An aspartate in a short loop between two helices sits at the center of this site, flanked by leucines, an isoleucine and a second aspartate, with arginines and lysines farther out. The target is a bacterial HTH cro/C1-type domain-containing protein, and the binder is an antibody Fv.

Target sequence: MALLITPAKAQEKLAKNLRLKRLDIDLTQKGLSERSGVPLPTLRKFEQKGTISLESFLKLLRVLGGLEDILQTLEPSQTEFSSIDDVLDAGKTPPRKRGRRQ

Starting design: VH: EVQLVESGAEVKKPGSSVKVSCKASGGTFGGPSYSWVRQAPGQGLEWMGRIIPIEDYTRYAQKFQGRVTITADESTSTAYMELSSLRSEDTAVYYCARWDDDDDDVDGFYWGQGTTVTVSS VL: QSALTQPASVSGSLGQSVTISCTGTSSEVKNLPSLSWYQQHPGKAPNLMIYDSKRASGVSNRFSGSKSGNTASLTISGLQAEDEADYYCSSLASNNERVFGGGTKLTVL

Binder residues carry H: for the heavy chain or L: for the light chain, while target residues, such as the central D26, have no prefix. Numbering is sequential along each chain. Every structure and outcome here comes from computational prediction of the interface, and none is measured. Each variant is made from the running best, initially the starting design, and compared with it.

What does H:R50F + L:N96D do?

Prediction: The effect is negative, and the start remains the running best. In CDR-H2, H:R50 forms salt bridges with D24 and D26 and hydrogen-bonds to the L23 backbone, while L:N96 in CDR-L3 grazes D24 and I25. The variant cannot be placed reliably on the target. Removing a positive charge and adding a negative one plausibly suits this acidic patch poorly, though neither edit is isolated.

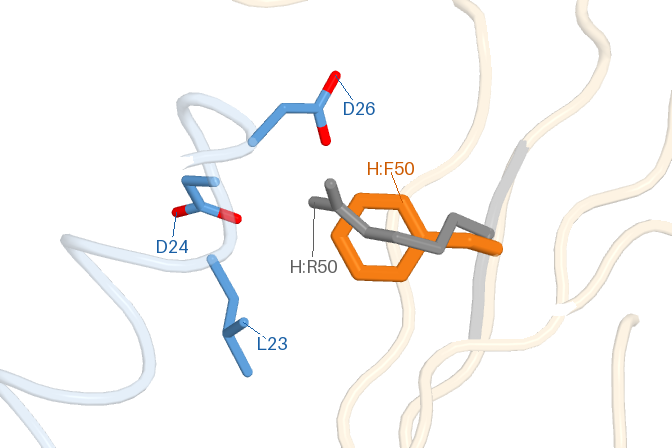
H:R50F beside target L23, D24 and D26, with the old side chain gray, the new one orange and target residues blue. Only one of the repeated predictions is pictured each time, with dashes for its possible hydrogen bonds; only those that persist from model to model count as bonds in the text.

How does H:D101L fare in CDR-H3?

Prediction: It scores above the start and becomes the running best. The aspartate pairs with R19 and R22 but lies near the like-charged E47. Leucine keeps the backbone hydrogen bond with Q29, adds one to R22, and rests against L23, D26 and T28. Neighboring H:D102 takes over both arginines, so the design probably gains nonpolar contact at little electrostatic cost, although H:R50 loses its links to L23 and D26.

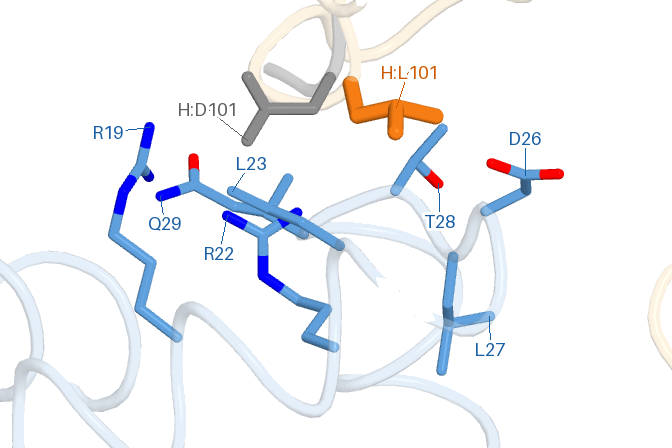
H:D101L among target R19, R22, L23 and D26 through Q29.

What about H:D103F, two positions along?

Prediction: The edit is neutral and is not kept. Aspartate only brushes T28, and phenylalanine merely skims T28, Q29 and K30, apparently finding nowhere to settle. Elsewhere, a salt bridge between H:E55 and K16 disappears.

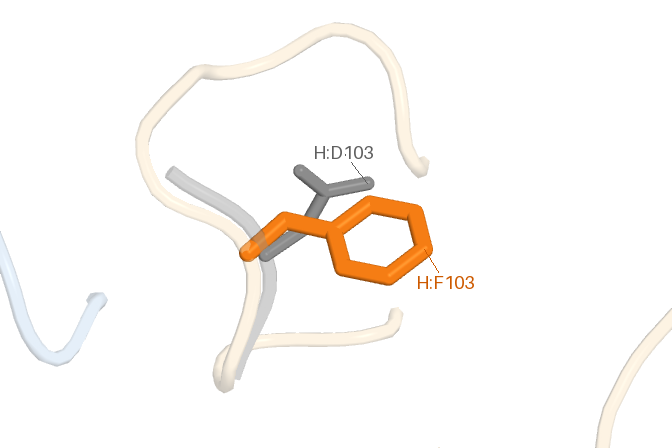
H:D103F, with no target residue near enough to draw.

Does L:N96P change the picture?

Prediction: It scores about level with the running best, which stands. Asparagine lies at the fringe of D24 and I25, and proline stays just within reach of D24, so little contact is at stake.

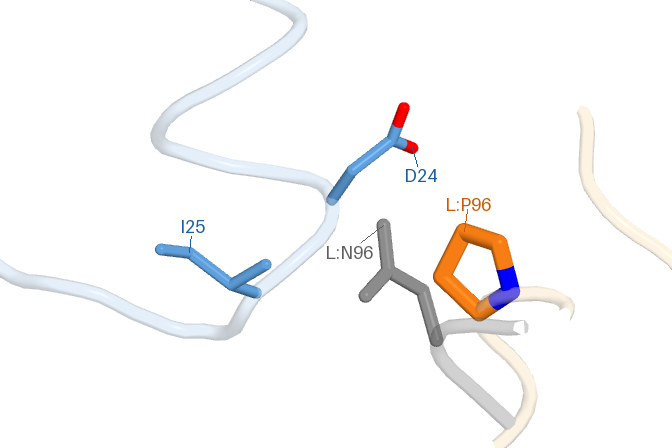
L:N96P near target D24 and I25.

What follows from L:L92K + L:N96M in CDR-L3?

Prediction: The pair is neutral and is set aside. Lysine retains the leucine's contact with I25, reaches D26 and hydrogen-bonds to the D24 backbone. Methionine sits more closely against D24 and I25 than asparagine does, and L:P33 gains contact with I25, L27 and R35. The contacts do not explain why this fuller interface brings no advantage.

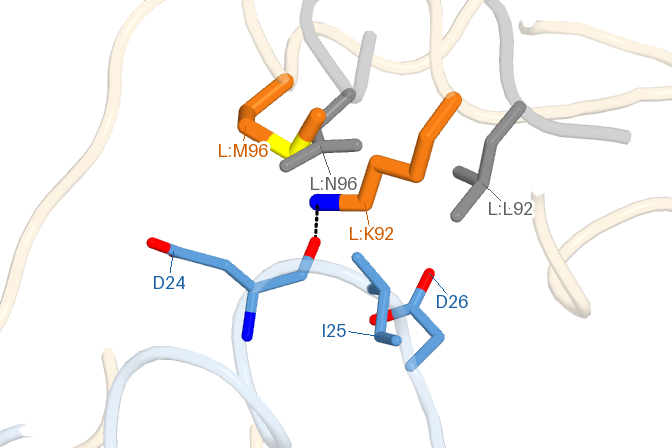
L:L92K + L:N96M with target D24, I25 and D26.

How does H:S33T + H:D103S compare?

Prediction: The pair is expected to boost binding, and both edits are carried forward. In CDR-H1, threonine, with its extra methyl group, meets L23 where serine has no steady contact. H:S103 remains peripheral, glancing off T28, K30 and R44. H:R50 regains its D26 salt bridge and engages D24 more closely, while H:E55 loses its bridges to K16 and R19. Neither edit can take the credit alone.

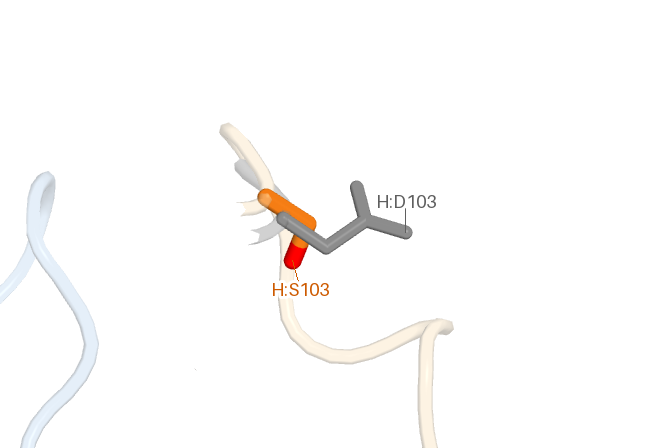
H:D103S, with no target residue in drawing range.

What happens with L:R98S?

Prediction: The edit is deleterious and is dropped. This CDR-L3 arginine forms a salt bridge with D26, which the short, uncharged serine scarcely reaches. H:W99 also loses its contact with D26, suggesting that the arginine both balances the loop's charge and helps seat its neighbors.

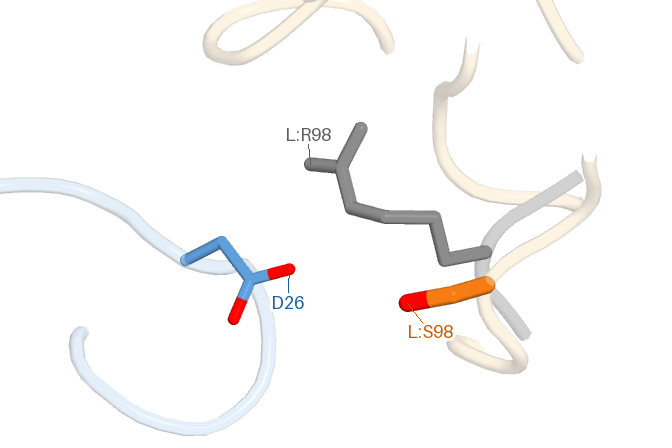
L:R98S next to target D26.

Where does H:Y57I rank in CDR-H2?

Prediction: It scores about the same, so tyrosine stays. The ring lies across L20 and D24, whereas isoleucine holds only L20, and H:E55 regains its bridge to K16. The retained nonpolar contact may suffice, or the new bridge may offset the loss.

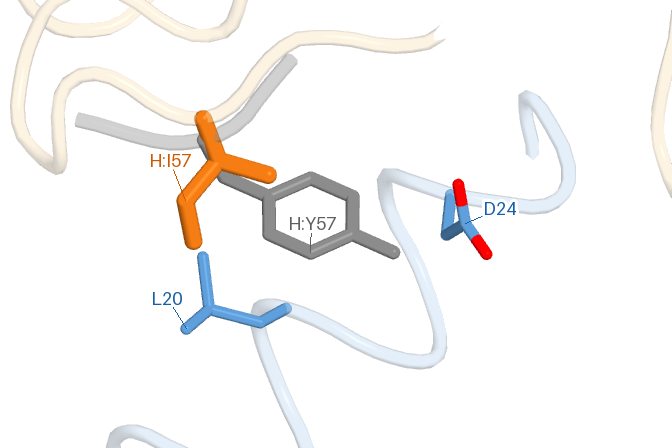
H:Y57I with target L20 and D24.

What is the effect of L:N96F?

Prediction: The variant scores below the running best and is discarded. Phenylalanine turns a faint contact with I25 into a close one, but H:T33 loses L23, H:L101 loses L27, and H:R50 loses its hydrogen bond to the D24 backbone. Since proline is tolerated here, as is methionine alongside L:L92K, the bulky, rigid ring may be shifting the heavy chain's fit.

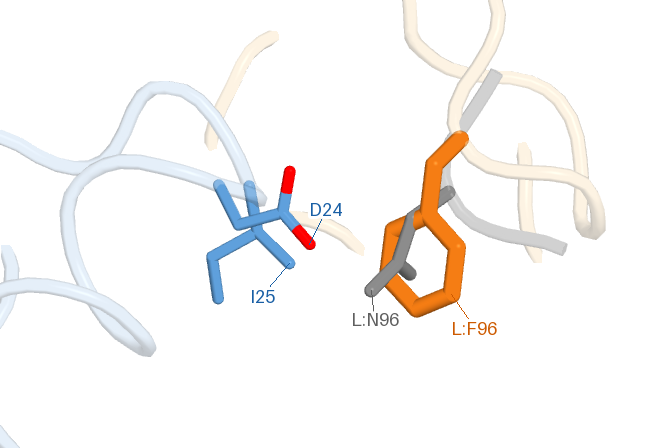
L:N96F beside target D24 and I25.

How does the design respond to L:L92N?

Prediction: There is no clear change, and leucine is retained. Asparagine also rests against I25, while L:S34 picks up D26 and L:Y51 picks up T28. Contact with I25 from this position apparently does not require a hydrophobic residue.

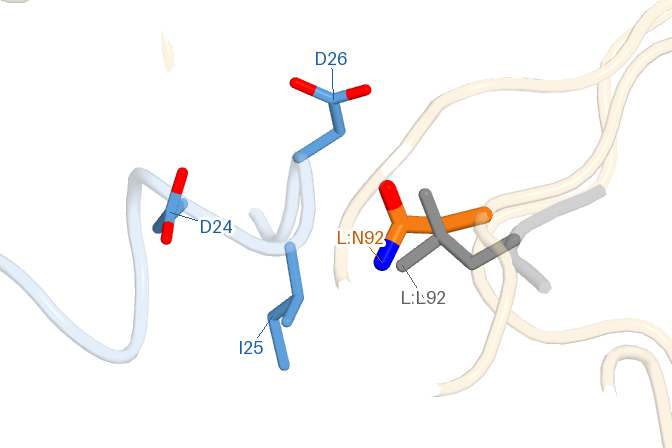
L:L92N near target D24, I25 and D26.

What does L:K54T do in CDR-L2?

Prediction: It is neutral, leaving the running best in place. Lysine forms a salt bridge with E34 but also sits near the positive K30. Threonine makes no lasting target contact, so an attraction and a repulsion vanish together and may roughly cancel.

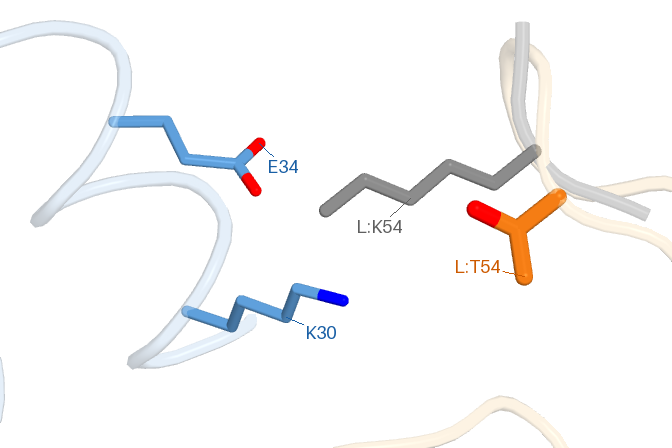
L:K54T with target K30 and E34.

And H:E55F in CDR-H2?

Prediction: The effect is positive, and the edit joins the running best. By this stage the glutamate touches K16 and L20 without forming a salt bridge. Phenylalanine spreads across K16, R19, L20 and L23. The two leucines and the hydrocarbon stems of lysine and arginine probably make this helix face a better match for a ring than its charge suggests.

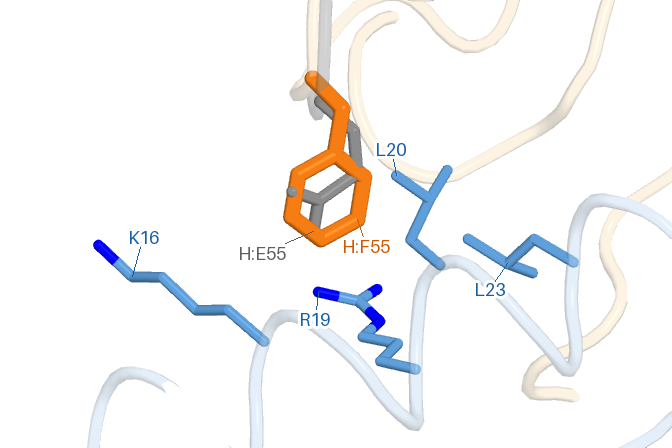
H:E55F against target K16, R19, L20 and L23.

What comes of combining H:Y57F + L:K54T?

Prediction: The variant scores on a par with the running best and is not adopted. Phenylalanine keeps the tyrosine's contacts with L20 and D24 but lacks its hydrogen bond to D24, which gains one from L:N96. Threonine again gives up both the E34 bridge and the proximity to K30.

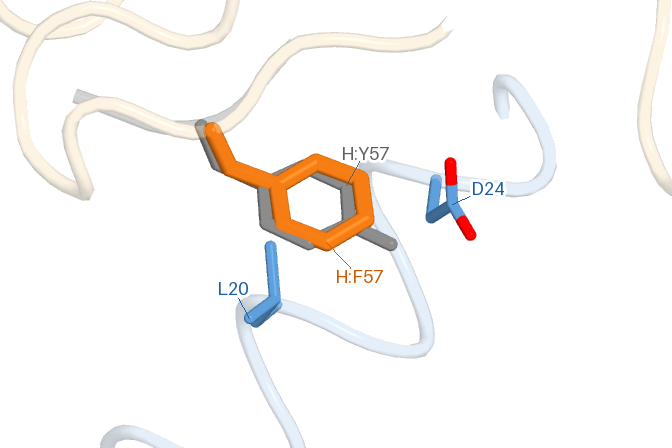
H:Y57F beside target L20 and D24.

How does H:W99R + L:S34V turn out?

Prediction: Together the edits are neutral, and neither is kept. In CDR-H3, arginine replaces the tryptophan's contact with D26 by a salt bridge. In CDR-L1, valine edges up to I25, D26, L27 and R35, where serine has no stable partner. With H:R50 and L:R98 already at D26, another positive charge may add little.

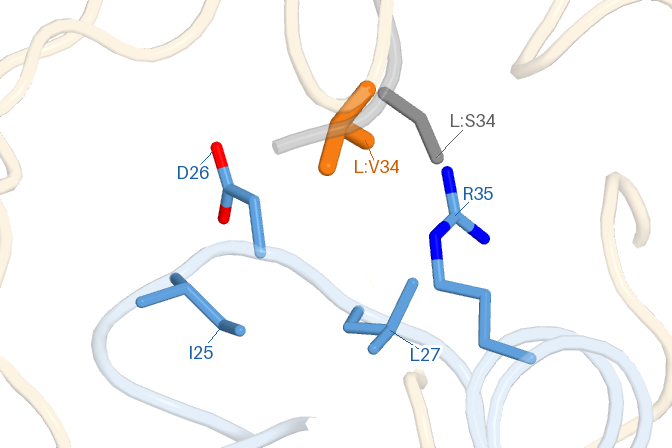
L:S34V near target I25, D26, L27 and R35.

What about H:S103D + L:N31D?

Prediction: Modelled binding is essentially unchanged, and the running best stands. Restoring aspartate at H:103 narrows the serine's light contacts to T28 alone. L:D31 gains a backbone hydrogen bond to R35, where asparagine has no persistent contact. The result hints that H:S103 matters little, although the light-chain edit could mask a loss.

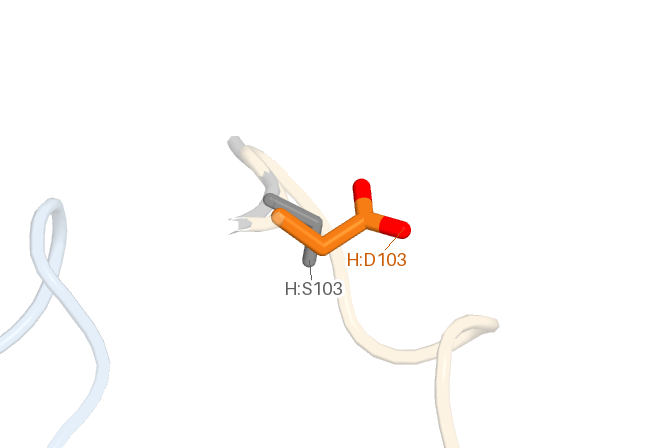
H:S103D, with no target residue close enough to show.

What does H:Y57F do on its own?

Prediction: It is neutral, and tyrosine remains. The ring still covers L20 and D24, and only the hydrogen bond to D24 goes. The hydroxyl seems dispensable, perhaps because H:R50 and H:R59 already engage that aspartate.

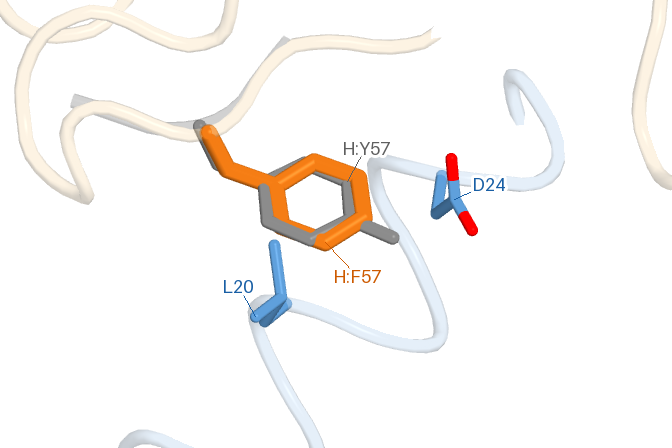
H:Y57F with target L20 and D24.

Which design ranks highest overall?

Prediction: The design carrying H:S33T + H:E55F + H:D101L + H:D103S scores far above the start, and its interface is modelled with confidence.

Final design: VH: EVQLVESGAEVKKPGSSVKVSCKASGGTFGGPTYSWVRQAPGQGLEWMGRIIPIFDYTRYAQKFQGRVTITADESTSTAYMELSSLRSEDTAVYYCARWDLDSDDVDGFYWGQGTTVTVSS VL: QSALTQPASVSGSLGQSVTISCTGTSSEVKNLPSLSWYQQHPGKAPNLMIYDSKRASGVSNRFSGSKSGNTASLTISGLQAEDEADYYCSSLASNNERVFGGGTKLTVL

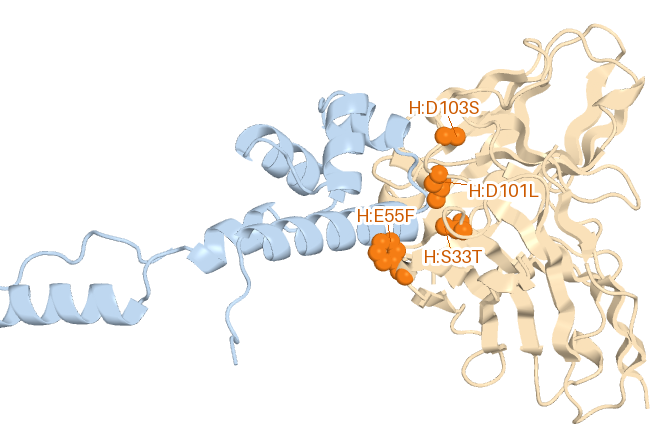
The whole final complex, with the target pale blue, the binder pale orange and the side chains that differ from the start as orange spheres.

What does this target want from a binder?

The predictions favor arginines around the acidic center: H:R50 and H:R59 at D24, and H:R50 and L:R98 at D26. Beside them, they favor nonpolar side chains, with phenylalanine at H:55 over the helix face from K16 to L23, and leucine at H:101 along L23 and the D26 to T28 loop. H:I52 and H:Y57 add cover on L23 and L20, though H:57 also accepts phenylalanine or isoleucine. H:T33 and H:S103 are supported only as a pair.

Around the rim, the modelled interface sets aspartates against arginines: H:D102 with R19 and R22, H:D104 with R44, and L:D52 with R35, although no variant tests these directly. Positions H:103, L:54 and L:92 tolerate the alternatives tried.

The predictions argue against removing positive charge from around D24 and D26, and against a bulky ring at L:96. They also give little reason to add peripheral contacts for their own sake, especially where these disturb the heavy chain's fit on L23, D24 and L27.